Side-chain swaps in a minibinder against V-type ATP synthase subunit E

The target was bacterial V-type ATP synthase subunit E, or possibly one domain of it. Its site ran along a long helix and onto the largely helical C-terminal region.

Target sequence: MSLEKILEKIEQEAGQEVEAILAEVRKKADSLRREAEEKARAQAESIIKQAETEASLEASRILTQVQLQRRMELLKTRRELISRVLTEALKNEELKKLRLKKEIVTREGIVEETLEADRLLAELGPEIENDILAWLKI

Starting binder, 92 residues: EEISKSSVISILMRIIQKAAAKLQPVSKAILKRQNRKVMEKALEKLRRAYRRRRRADGDGEDDAEEFEELEEELREIFEEDVDEFEEAFEDS

All structures and binding effects described here were computed, and none is an experimental finding. Each variant was made from the template, the best design up to that point. Residues belong to the binder unless assigned to the target.

The first variant combined I3L, in a loop grazing target R99, with E66I, where helix 2 lightly touched target A55, S56 and A59. Under these swaps, the interface was predicted to become stronger, and the variant became the template. L3 brushed target L98, I66 and D63 settled against target A55, and R52 gained a salt bridge to target E58. Isoleucine may suit this small, uncharged patch better than glutamate, although neither swap was tested alone.

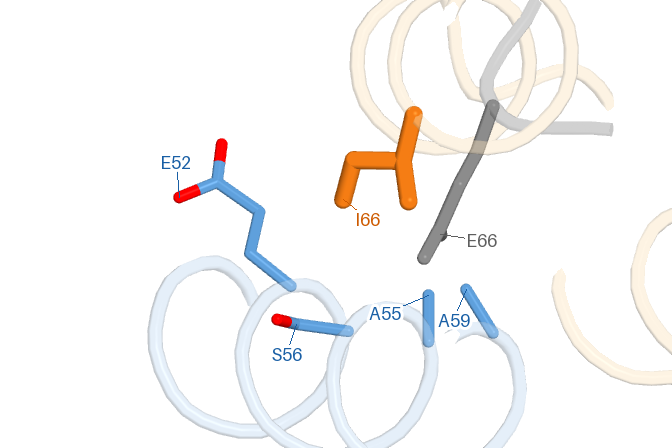
E66I beside target A55, S56 and A59, with the old side chain gray, the new one orange and target residues blue. Only one of the repeated predictions is pictured each time, with dashes for its possible hydrogen bonds; the text counts only contacts that most of the models share.

M13K and Q34N changed helix 1, where M13 lay against target I128, D131 and W135, and Q34 hydrogen-bonded to target E73. The predicted binding outlook was neutral. K13 contacted target L124 and I128, and N34 bonded to target T77, suggesting an even exchange.

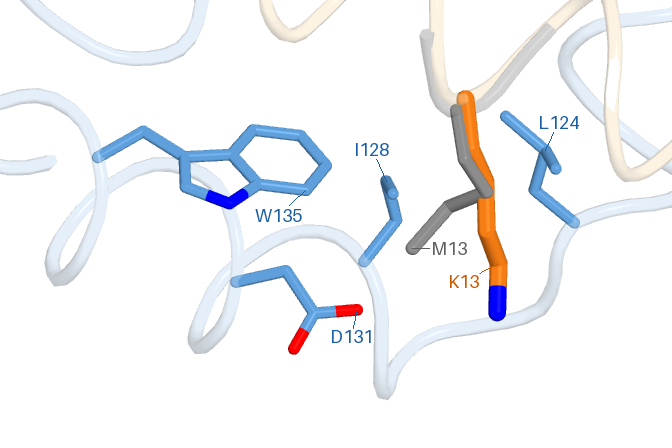
M13K among target L124, I128, D131 and W135.

I9L altered a contact with target L124, while Q34R replaced the partner of target E73. The pair was computed to be neutral for affinity. L9 kept its contact, and R34 bonded to target T77 and E80, though repulsion from target R84 may have offset that salt bridge.

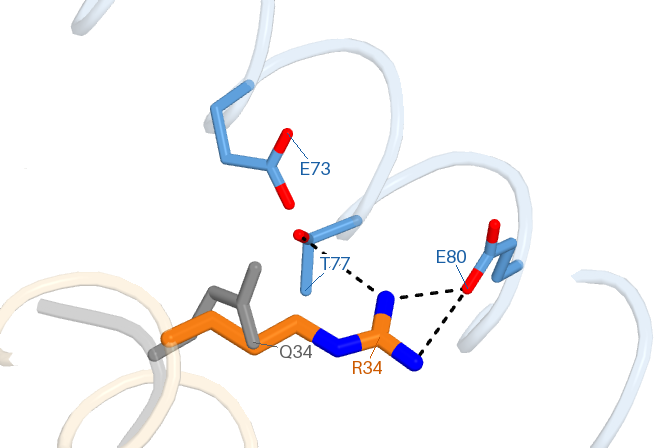
Q34R near target E73, T77 and E80.

V8L and F67R replaced a valine touching target L98 and L100 and a phenylalanine resting on target E58. The expectation was that they weakened binding. L8 additionally reached target L120, but R67 found no stable partner, and E2 lost its salt bridge to target K101. Lost aromatic packing or displacement by the larger leucine could have been responsible.

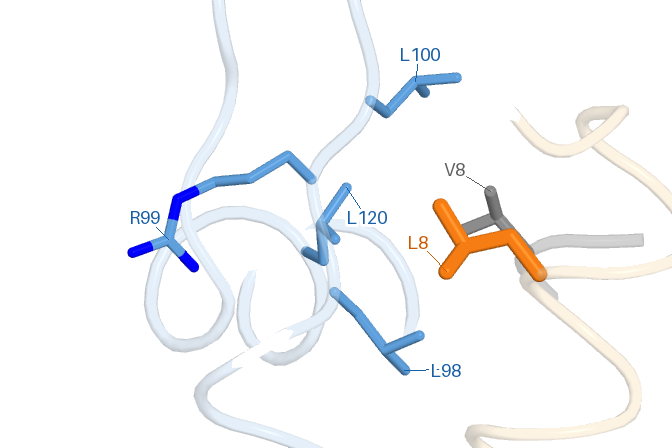
V8L beside target L98, L100 and L120.

A19P changed a helix 1 residue facing target E88 and A89, and L74Q a helix 2 residue facing target V66. Carrying both, the binder was predicted to bind less well than the template. P19 added target V85, while Q74 shifted to target L63. Proline may have distorted the helix, and glutamine probably suited the nonpolar surface poorly.

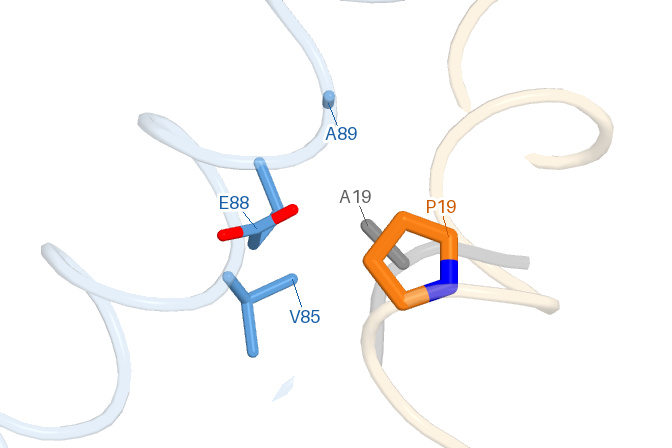
A19P against target V85, E88 and A89.

R14I, Q17N and S92Q involved a salt bridge to target E94 and contacts with target W135 and K137, respectively. The modelled interface became neither stronger nor weaker. N17 retained its contact, Q92 loosened and I14 disengaged, so the salt bridge seemed dispensable.

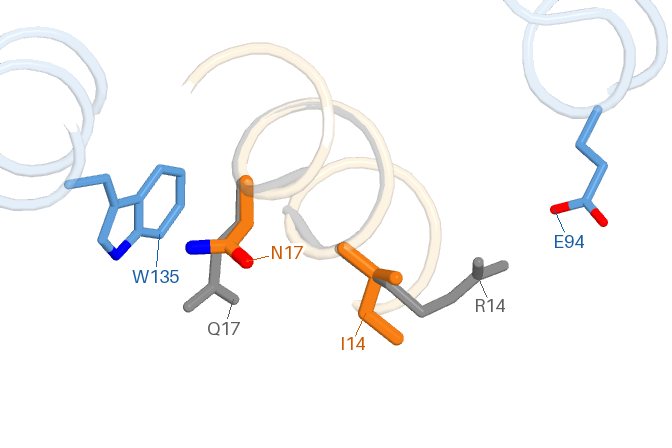
Q17N and R14I with target W135 and E94.

I9V and L12I changed residues sharing target L124, with L12 also touching target L95, L98 and L120. The computed outlook for binding was neutral. V9 only skimmed its partner and I12 lost target L95, suggesting some tolerance among aliphatic shapes.

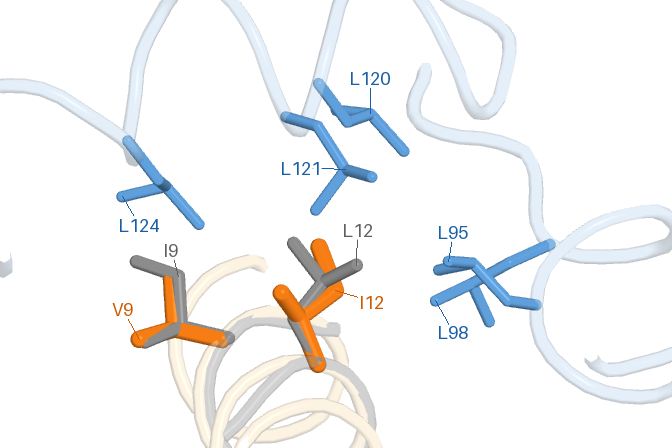
L12I and I9V near target L95, L98, L120 and L124.

E1M, Q17M and D62E altered the free N-terminus and the neighbours of target W135 and E52, respectively. These swaps were neutral for predicted affinity. Contacts persisted, and E62 still placed a negative charge beside target E52, which may explain the lack of change.

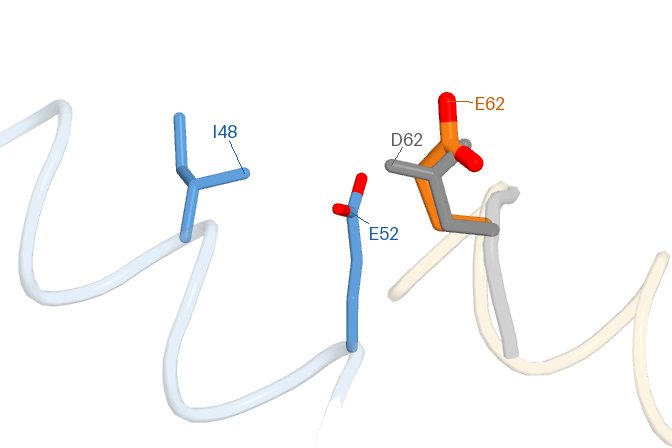
D62E near target I48 and E52.

S27A changed a contact with target L81, while R53F removed an arginine that touched target E54 and A55, bonded to the target A51 backbone and paired with target E58. Binding was expected to stay about the same. A27 kept its partner, and F53 lay across target E54, A55 and E58. New F67 contacts with target A55 and A59 perhaps compensated for the lost polar bonds.

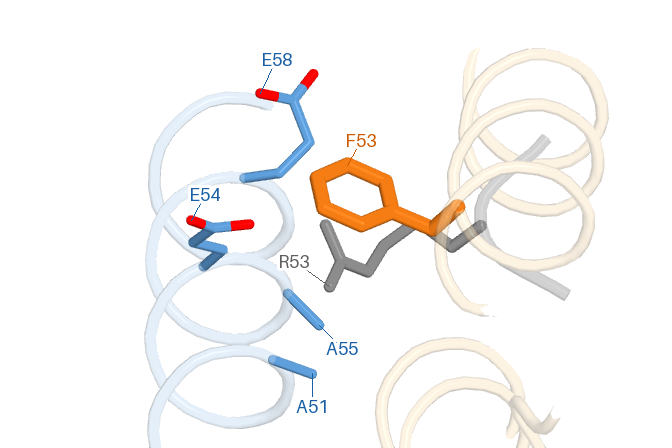
R53F beside target A51, E54, A55 and E58.

Q24Y and V38N replaced a glutamine against target L136 and K137 and a valine against target R70 and E73. With both, the binder roughly matched the template in predicted binding. Y24 preserved its contacts, whereas N38 kept only target E73, a loss that was apparently minor or offset.

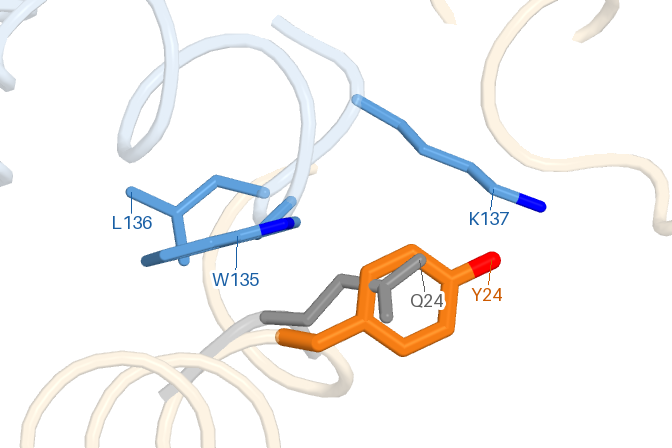
Q24Y alongside target W135, L136 and K137.

I9V, beside target L124, was next paired with L23Y, facing target R84, V85 and E88. Under these swaps, modelled interface strength held steady. V9 lost contact, but Y23 kept the leucine's partners, suggesting room for a ring.

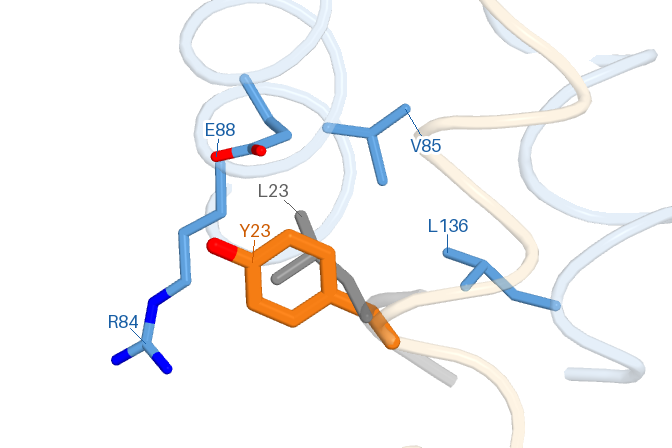
L23Y against target R84, V85 and E88.

I16M, Q24N and I77D came together. I16 had nestled among target L86, L121, I128, I132 and W135, Q24 had met target L136 and K137, and I77 had met target Q67 and R70. The predicted binding outlook was strongly negative. M16 added target V85 and A89, but N24 and D77 scarcely reached their partners. Those losses, or a poorer fit of flexible methionine, could have outweighed the additions.

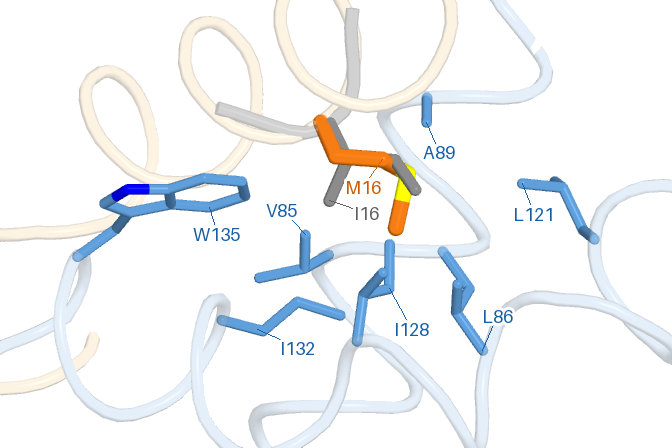
I16M among target L86, L121, I128, I132 and W135.

M13K, facing target I128, D131 and W135, returned with V38I, facing target R70 and E73, and G60T, in a loop without lasting target contact. The combination enhanced predicted affinity and became the template. K13 again met target L124 and I128, I38 added target L74, and T60 remained free. Because the earlier M13K variant was neutral, the extra hydrophobic reach of I38 was a plausible but unisolated contributor.

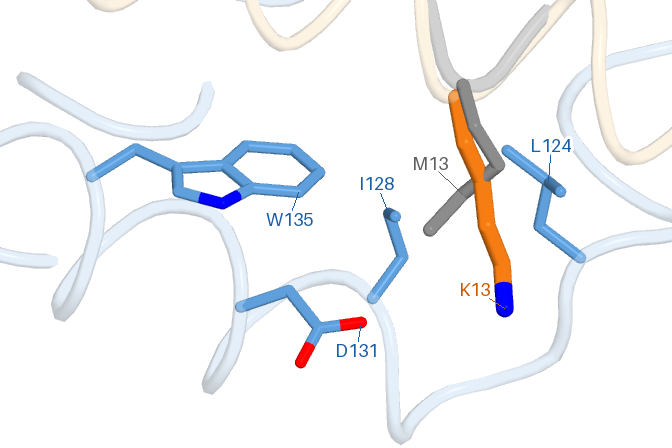
M13K with target L124, I128, D131 and W135.

I15N, L70M and D81W followed. I15 had sat among target A89, N92, E94 and L95, L70 had covered target A59, I62 and L63, and D81 had formed a salt bridge with target R70. The swaps were expected to weaken binding greatly. N15 retained only target N92, M70 only target A59, and W81 touched target R70 without pairing charges. Lost nonpolar packing and lost charge attraction were both plausible causes.

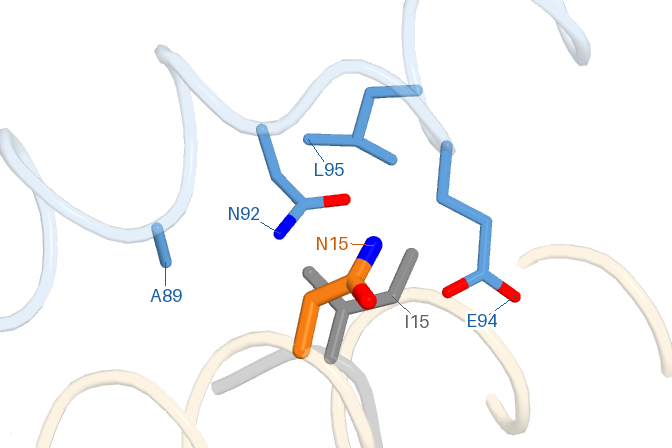
I15N among target A89, N92, E94 and L95.

R53F, at the contact with target A51, E54, A55 and E58, recurred with A88R, at an unengaged helix 3 position. Carrying these, the binder was essentially unchanged in modelled binding. R88 stayed free, and F53 again covered target E54, A55 and E58, suggesting that packing could replace the polar bonds.

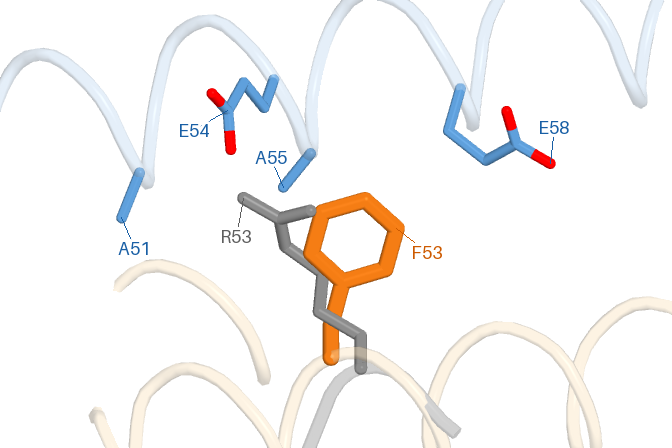
R53F near target A51, E54, A55 and E58.

L31Q, K45S and R52E changed a leucine against target T77, R78 and I138, a lysine hydrogen-bonded to target Q65, and an arginine grazing target E58. The interface was predicted to become weaker. Q31 kept only target I138, and S45 and E52 made no lasting contact. Reduced packing, the missing hydrogen bond or added negative charge near target E58 may have contributed.

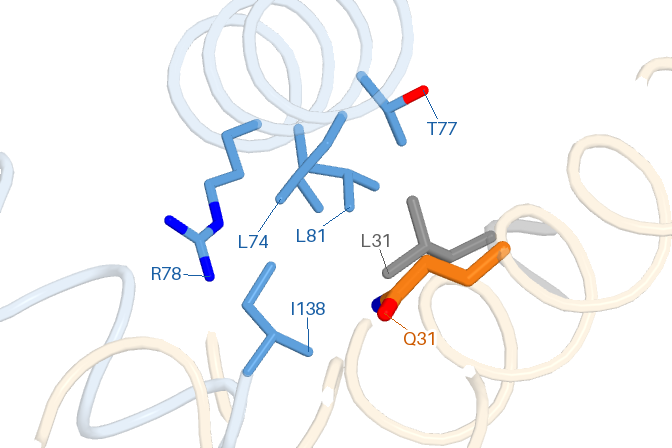
L31Q beside target T77, R78 and I138.

The best design overall carried I3L, M13K, V38I, G60T and E66I. It was predicted to bind better than the start, with a confidently modelled interface.

Final sequence: EELSKSSVISILKRIIQKAAAKLQPVSKAILKRQNRKIMEKALEKLRRAYRRRRRADGDTEDDAEIFEELEEELREIFEEDVDEFEEAFEDS

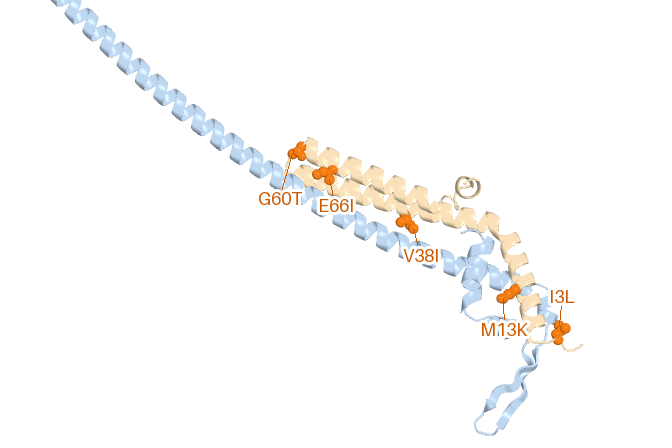
The final complex, with the target pale blue, the binder pale orange and side chains differing from the start as orange spheres.

Overall, the predictions favored an extended nonpolar face on the binder. Aliphatic residues at 8, 12, 15 and 16 met the target's leucine- and isoleucine-rich C-terminal region. L31 and I38 followed the long target helix, as did I66, L70, L74 and I77, with D81 supplying a negative charge opposite target R70. Positions 9, 14, 17, 23, 34 and 53 were more permissive, and new polar bonds at 34 brought no evident gain.

The predictions disfavored variants with proline at 19, or with polar or charged replacements at 15, 31, 67, 74 or 77. Because each of these swaps came with others, the evidence for preserving the nonpolar face as a whole was firmer than that for any single position.